Designing a minibinder against a DUF4347 domain-containing protein

The target is a DUF4347 domain-containing protein from Cyanophyceae.

Target sequence: MNTQLQYNVLNNSVLSTCHTLLFVYPSADPDGLPVDLSQGGMVQIILGHHGNGIEQIAAVLAQCPHVRSVYIHTTGGPGKLQLGQLTLTAHNIERYSWELQSWFAHLPSFLQPSLILGGCNVGDGVKGIMLIDKLRYLTRSHIRCTHSSSRRHLQLV

Starting binder sequence: SRKHRLTVKVERAPDGEPIIQIIFEEPFTAKRIAKMFRKAMAAAAKALGSDSTITIEEDEDDEEEQ

Computed backbone of the complex, before any changes:
Amino acid sequence: MNTQLQYNVLNNSVLSTCHTLLFVYPSADPDGLPVDLSQGGMVQIILGHHGNGIEQIAAVLAQCPHVRSVYIHTTGGPGKLQLGQLTLTAHNIERYSWELQSWFAHLPSFLQPSLILGGCNVGDGVKGIMLIDKLRYLTRSHIRCTHSSSRRHLQLV
Amino acid sequence: SRKHRLTVKVERAPDGEPIIQIIFEEPFTAKRIAKMFRKAMAAAAKALGSDSTITIEEDEDDEEEQ
């Protein structure tokens, strides 16, 4: 079967079809692991409620210079995003500015990455707007907050 | 336990594109996450021919690769 096409496709399809990462921080319920994603080309990374999720995500993204979309499915609330043991807010976000700036630093300047925050209402209210504005500035990304549509596509948690 | 365990699942979507799940079963430092992610992606690349579940374990005290 298509041997000449497969030798380059196998290596490149993992990298070139991996334009999207999904980070999942389940609230101690592994049942939410996606089993029916209808879209390929996504790598799902399930992490526990330990450590600093900003540096965990940075560590993975450093291995993926072609990723342009990142989904984060976790708990939170207006102006609060739970990343492992860290509750990220507009108050504490500057402490992590270097790590956040690194998330998409490998992309050419003409590519704007997408950051999709799901599983919580992090963008609600004044506190949400403040956190999202700072996060957008530091990551240089287009940020969208979603609640139910991301879950339907991914069957998370 | 002193072992760090990671599970990699590889499936194909209906359109033929791979679906890769990497499950960090235990806490890892950020440095070790980068290393284990590289191992997971290498294992996933080898497994793209069929649905697979792969377990990767590494001793905490054994930093050298075999």
């Amino acid at each position: 079967m298509n041997t000449q096409l497969q030798y380059n496709v196998l290596n490149n399809s993992v990298l070139s079809t991996c334009h999207t990462l999904l980070f999942v921080y389940p609230s101690a319920d592994p049942d939410g692991l996606p089993v029916d994603l209808s879209q390929g080309g996504m790598v799902q990374i399930i992490l526990g409620h330990h450590g600093n999720g900003i540096e965990q995500i940075a560590a993975v993204l450093a291995q993926c210079p072609h990723v342009r979309s990142v989904y984060i499915h976790t708990t939170g609330g207006p102006g609060k995003l739970q990343l492992g043991q860290l509750t990220l807010t507009a108050h504490n976000i500057e402490r992590y500015s270097w790590e956040l700036q690194s998330w998409f630093a490998h992309l050419p300047s003409f590519l704007q990455p997408s950051l999709i925050l799901g599983g919580c209402n992090v963008g609600d209210g004044v506190k949400g707007i403040m956190l999202i504005d700072k996060l957008r500035y530091l990551t240089r990304s287009h940020i969208r907050c979603t609640h139910s549509s991301s879950r339907r596509h991914l069957q998370l948690v | 336990s002193r072992k760090h365990r990671l599970t990699v699942k590889v499936e194909r979507a209906p359109d033929g594109e791979p679906i890769i799940q990497i499950i960090f079963e235990e806490p890892f430092t950020a440095k070790r996450i980068a290393k284990m992610f590289r191992k997971a992606m290498a294992a996933a690349a080898k497994a793209l021919g069929s649905d697979s579940t792969i377990t990767i374990e590494e001793d905490e005290d054994d930093e050298e690769e075999q």

Every structure and binding outcome described here is a computational prediction, not a measurement.

1. Once I19P/I20V/R38Y is introduced, the binder becomes a much weaker predicted binder than the starting design, our first reference. V20 preserves the strand pairing with target Q44, but Y38 loses the arginine's hydrogen bond to target Q63. Proline, lacking a backbone NH, may also suit the pairing strand poorly at position 19.

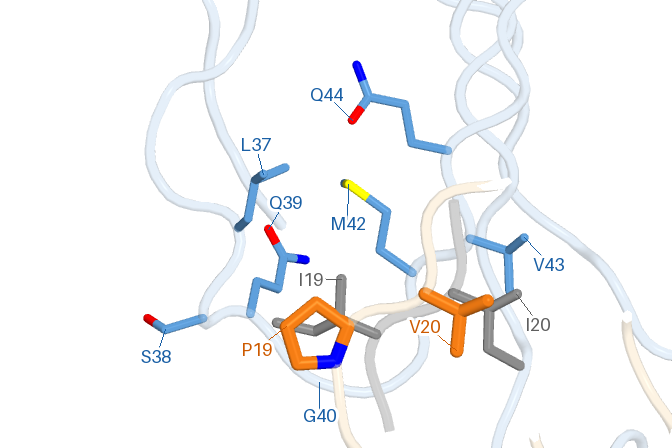
I20V and I19P beside target L37 to G40 and M42 to Q44, with old side chains gray, new ones orange and target residues blue. Only one of the repeated predictions is pictured each time, with dashes for its possible hydrogen bonds; the text goes by what most predictions agree on, which may be fewer bonds.

2. For the D15L/I22L/A34Q variant, the interface is predicted to bind no differently. Like isoleucine, L22 rests against target V43 and pairs with the backbone of Q44 and I46. In the binder's helix, Q34 adds a hydrogen bond to the backbone of target A59, without net benefit. The reference stays.

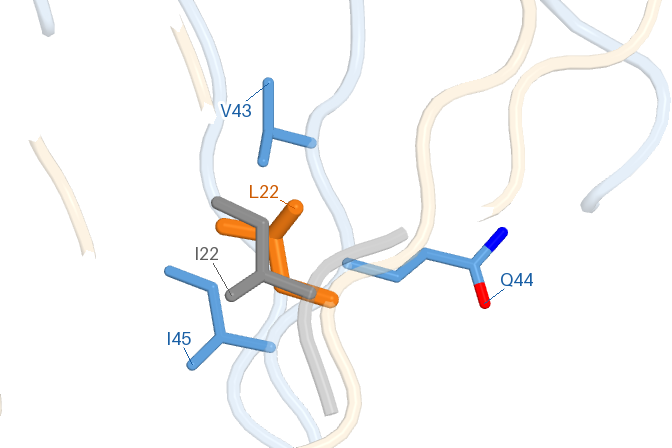
I22L beside target V43, Q44 and I45.

3. It seems from the prediction that E11W/I22Y/F24M binds about as strongly as the reference, which is retained. W11 makes no lasting target contact. Y22 reaches target I45 as well as V43, and M24 preserves the phenylalanine's packing against I45 and L47. This hydrophobic stretch appears to accept more than one side-chain shape.

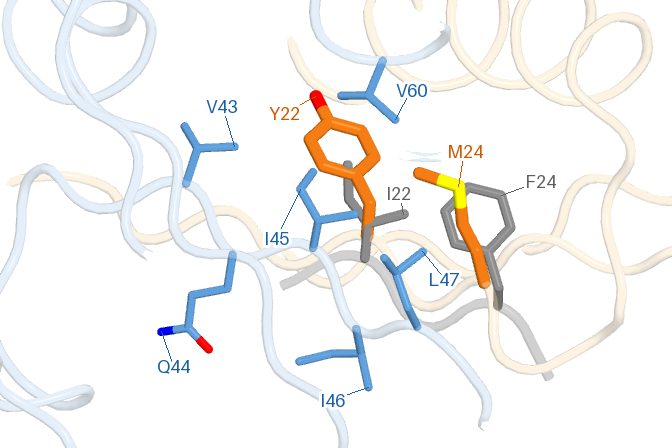
I22Y and F24M with target V43 to L47 and V60.

4. With I23T/E26D/S50T, the binder becomes a tighter one in the prediction, and this variant is the new reference. T23 lies against target I46 as isoleucine did, and threonine is likewise β-branched, which suits a strand. Loop positions 26 and 50 have no stable target contact before or after. The contacts do not explain the gain.

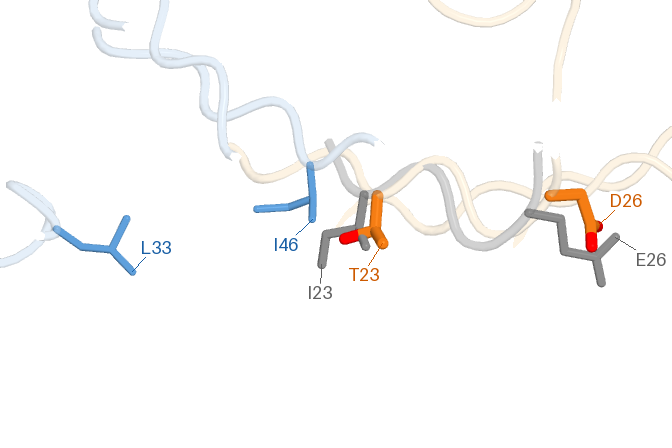
I23T and E26D with target L33 and I46.

5. For D15S/P27I/F37L, the modelled interface binds worse. In the binder's helix, F37 spans target I45, V60, Q63 and C64, whereas the smaller leucine reaches only V60 and Q63. I27 also gives up the proline's contact with target H50. The lost packing plausibly outweighs a new hydrogen bond from S15 to the backbone of target Q39.

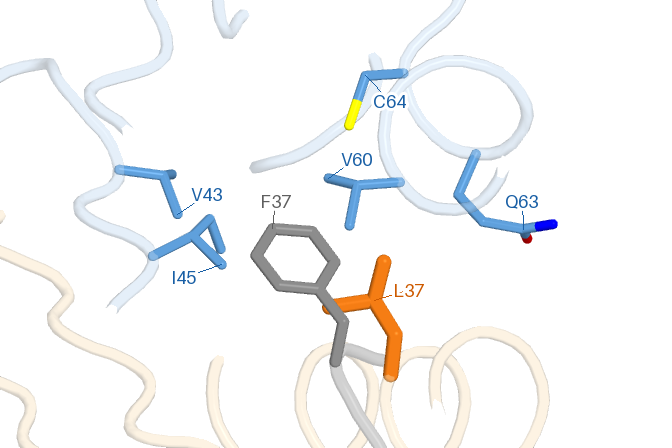
F37L among target V43, I45, V60, Q63 and C64.

6. The D15M/A34L/R38A variant is expected to bind less strongly than the reference. L34 still covers target A59 and Q63, and M15 makes no lasting contact. Alanine at 38, however, cannot reproduce the arginine's packing and hydrogen bond with Q63. This may contribute, though the substitutions are not separated.

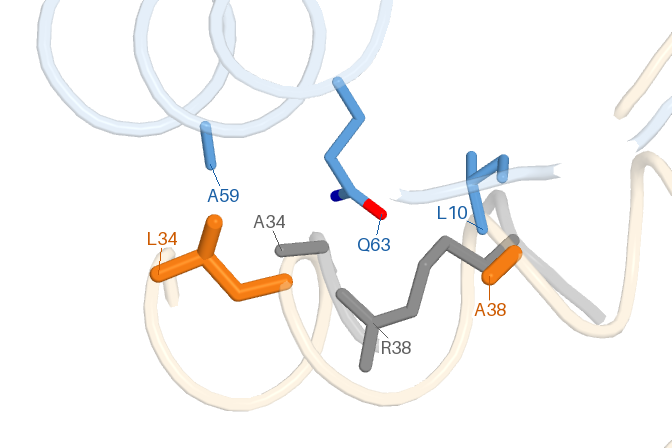
A34L and R38A with target L10, A59 and Q63.

7. Once I19L/I22L/F24H is introduced, predicted binding becomes far weaker. L19 gains contact with target M42, and L22 was tolerated in step 2. Suspicion therefore falls on H24, which loses the packing against target I45 and L47 and the backbone bond to I46. A polar imidazole is probably a poor partner for these aliphatic side chains.

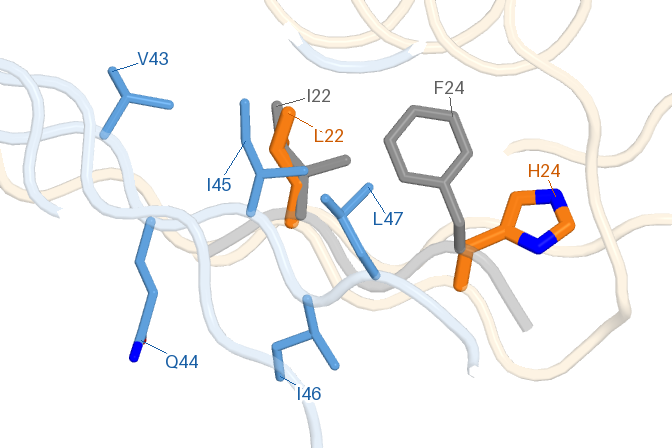
I22L and F24H along target V43 to L47.

8. For I22K/T23V/A34Q, the interface is computed to bind far worse. The binder cannot be placed reliably, so its contacts cannot be interpreted. Q34 was tolerated in step 2, and V23 resembles the original isoleucine. The likeliest cause is K22, which would put a charge beside the target's hydrophobic V43 and I45.

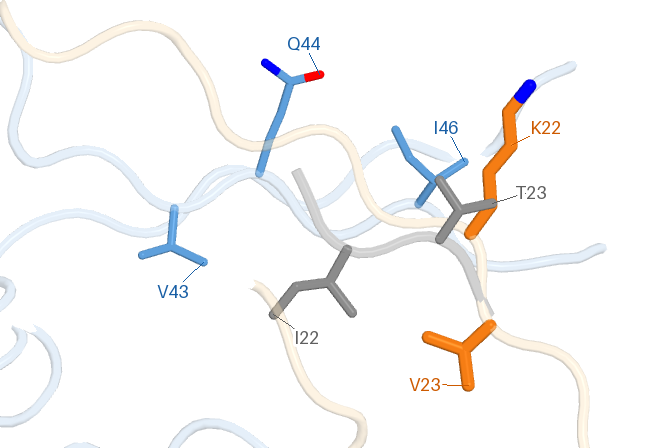
I22K and T23V, laid onto the earlier design's pose, near target V43, Q44 and I46.

9. It seems that P18Q/I22T/A30G binds less strongly than the reference in the model. T22 keeps the backbone pairing with target Q44 and I46, but offers less hydrophobic surface. G30 only grazes target E55, where alanine packed, and glycine tends to destabilize helices. Q18 has no stable contact, and binder E17 leaves target G40. Any of these could contribute.

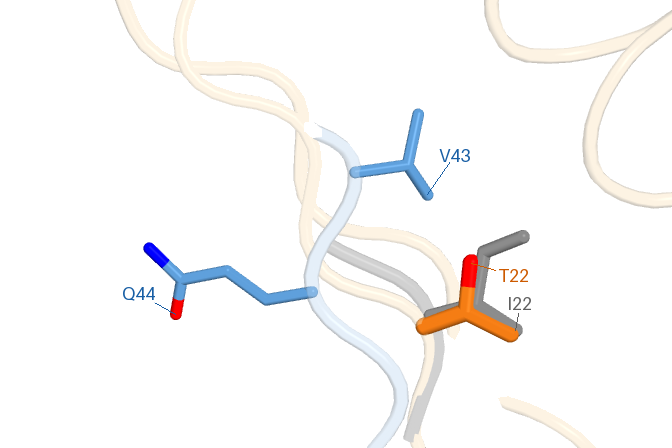
I22T beside target V43 and Q44.

10. With E17D/F28M/I33F, the binder is predicted to be neither tighter nor weaker, so the reference stays. F33 keeps target Q56 and trades A59 for L47 and V60, while binder A34 and R38 lose interactions with Q63. Gains and losses may cancel. D17 retains target G40, and position 28 makes no lasting contact either way.

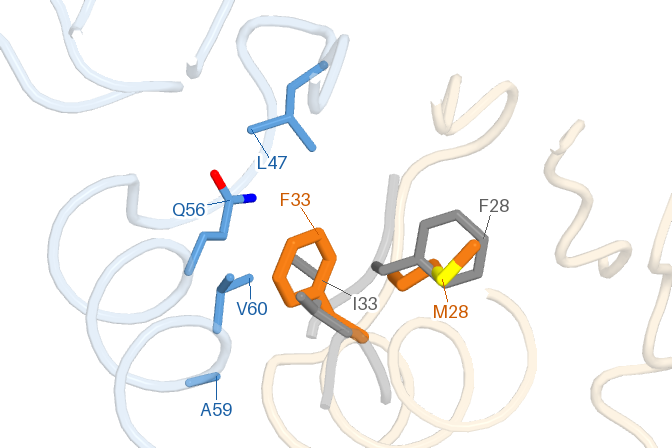
I33F and F28M with target L47, Q56, A59 and V60.

11. For P14D/I19N/F28M, the predicted interface binds better, and the variant becomes the reference. Where I19 hardly met the target, N19 hydrogen-bonds to the backbone of L37, Q39, G41 and M42. A small amide, both donor and acceptor, suits such exposed loop backbone. D14 adds a backbone bond to target S38, and binder D15 and I20 gain bonds to G40 and M42. M28 still makes no stable contact, so this polar network is the probable source of the gain.

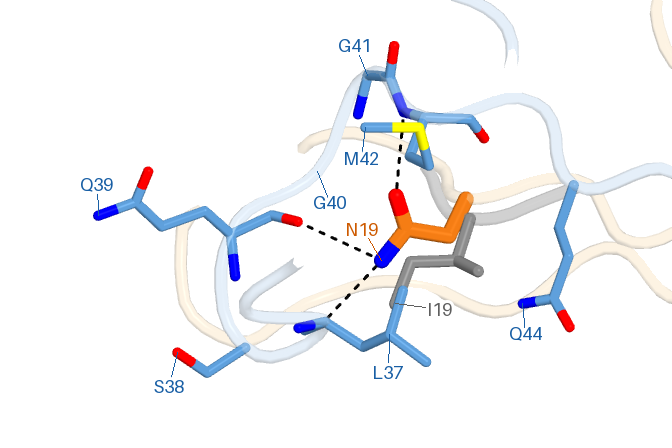
I19N beside target L37 to Q44.

12. The A30P/L48I/E65D variant is expected to bind about as strongly as the reference and is not carried forward. P30 sits against target E55 as alanine did, and proline is often tolerated near the start of a helix. I48 loses the leucine's contact with target V14, suggesting that this contact matters little. Position 65 remains outside the interface.

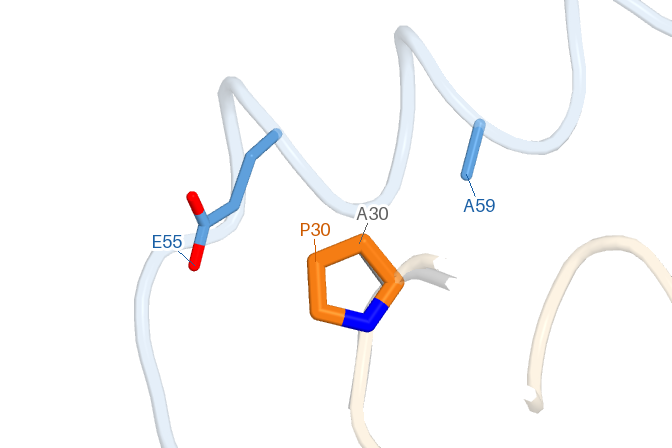
A30P near target E55 and A59.

13. Once E17Q/Q21M/P27S is introduced, the modelled binder becomes weaker. Q17 retains target G40, but M21 contacts only Q44, where glutamine also covered I46. S27 largely loses target H50, echoing step 5. Binder D26 gains hydrogen bonds to the backbone of target H49 and H50, apparently without making up for the lost packing.

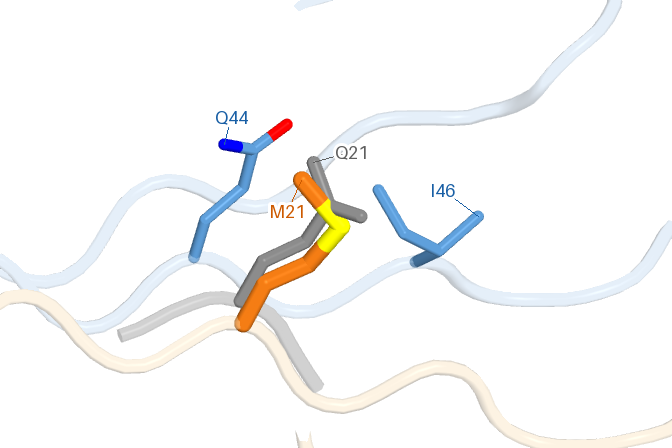
Q21M beside target Q44 and I46.

14. For N19R/F24S/A34S, the interface is predicted to bind far worse. Of the asparagine's hydrogen bonds, the long R19 keeps only that to target L37. S24 maintains backbone pairing with target I46 but no longer packs against I45 and L47. Position 34 loses its packing on the target helix, and binder R38 lets go of Q63. With so many regions disturbed, we cannot apportion the blame.

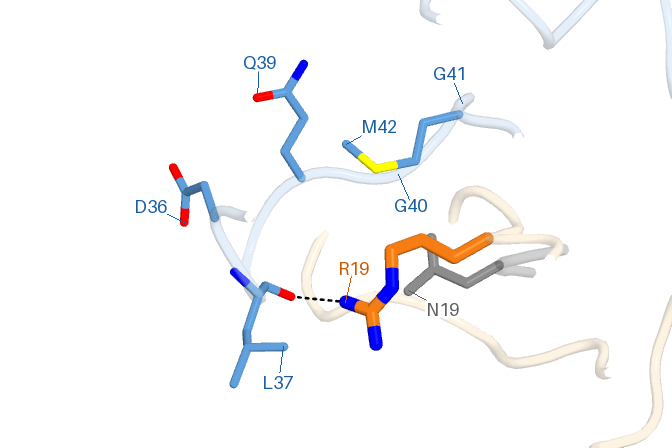
N19R beside target D36, L37 and Q39 to M42.

15. It seems that T23V/F24Y/A30L binds about as strongly as the reference in the prediction, and it is set aside. Y24 preserves the aromatic packing against target I45 and L47, and L30 extends from E55 to Q56. V23 covers target I46 as threonine did, which supports our suspicion of K22 in step 8.

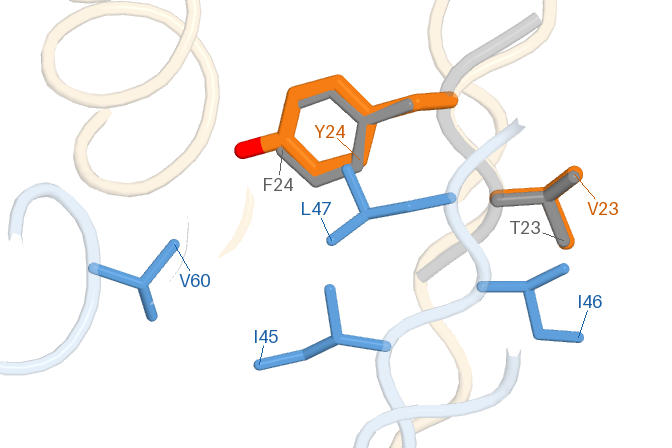
F24Y and T23V with target I45, I46, L47 and V60.

16. With E17S/F24M/I33F, the computed binding becomes much weaker. M24 and F33 were each tolerated earlier, but here M24 loses target I45 and L47 while F33 contacts L47. The two may compete for the same space. S17 is another candidate: it gains a hydrogen bond to the backbone of target G41, but nearby D15 loses its hold on target Q39 and G40.

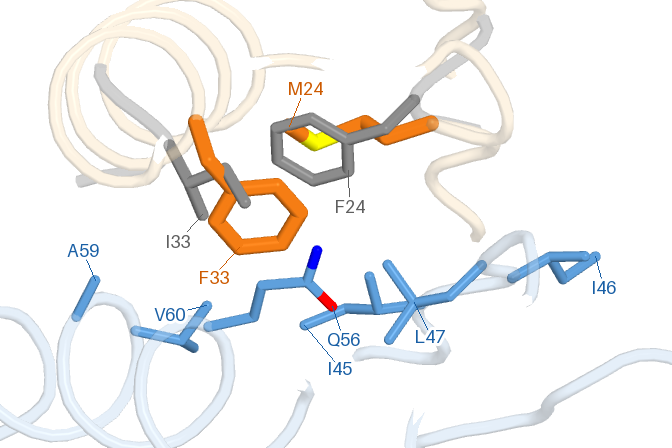
I33F and F24M with target I45 to L47, Q56, A59 and V60.

17. For D14S/I20H/P27F, the modelled interface binds far worse. Yet S14 still hydrogen-bonds to target S38, H20 keeps its strand pairing and adds target V14, and F27 touches H50 and G51. The contacts explain little. Possibly the polar H20 sits badly between target V14 and V43, where binder M41 also loses its V43 contact.

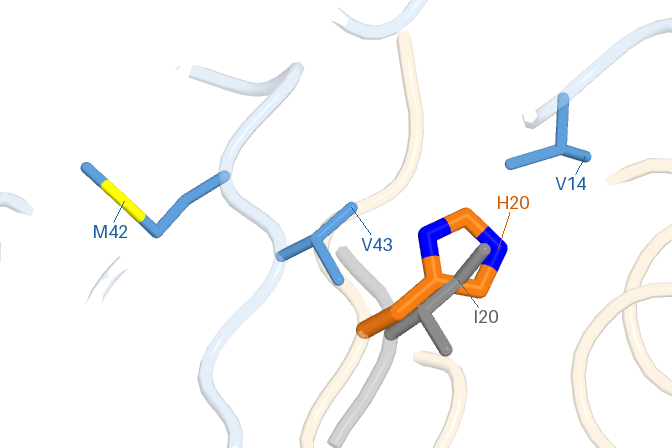
I20H with target V14, M42 and V43.

18. The A13G/A30P/D59N variant is predicted to bind about as strongly as the reference, which stands. G13 gives up the alanine's packing against target Q39 at no evident cost. P30 again rests on target E55, and binder position 59 has no lasting target contact.

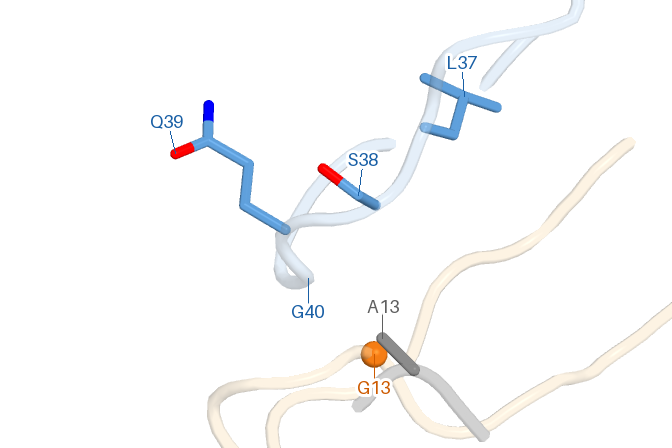
A13G beside target L37 to G40.

The best design overall is that of step 11. It carries P14D/I19N/I23T/E26D/F28M/S50T, has a confidently modelled interface, and is predicted to bind better than the starting design.

Final binder sequence: SRKHRLTVKVERADDGEPNIQITFEDPMTAKRIAKMFRKAMAAAAKALGTDSTITIEEDEDDEEEQ

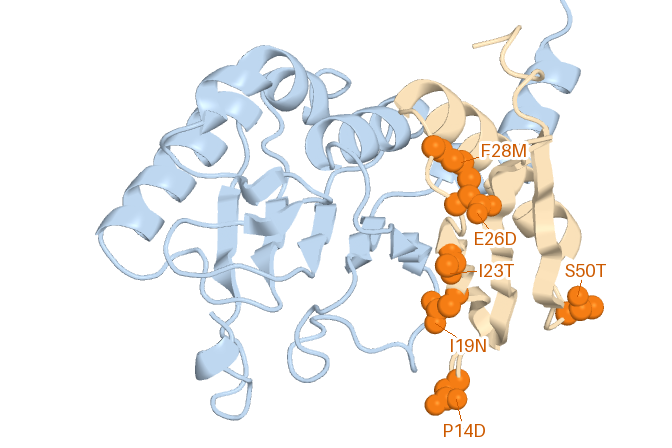
The whole final complex, with the target pale blue, the binder pale orange and side chains that differ from the start as orange spheres.

Because substitutions came in groups, preferences at single positions are inferences. The predictions favor a binder strand that pairs with target M42, Q44 and I46 and presents hydrophobic side chains to V43, I45 and L47. This means isoleucine at binder position 20, isoleucine or another large nonpolar residue at 22, and phenylalanine or tyrosine at 24. Methionine at 24 depends on context, and β-branched residues suit 23.

At the target's L37 to G41 loop, the predictions favor short polar side chains and backbone hydrogen bonds, as supplied by binder N19, D14 and D15. They also favor keeping binder P27 against target H50, and F37 against I45 and the target helix, with R38 beside Q63. Binder positions 30 and 34 accept some variety.

The features to avoid are those seen in weaker predicted binders: histidine at 20 or 24, lysine or threonine at 22, serine at 24, proline or arginine at 19, a smaller residue at 37, and M24 combined with F33.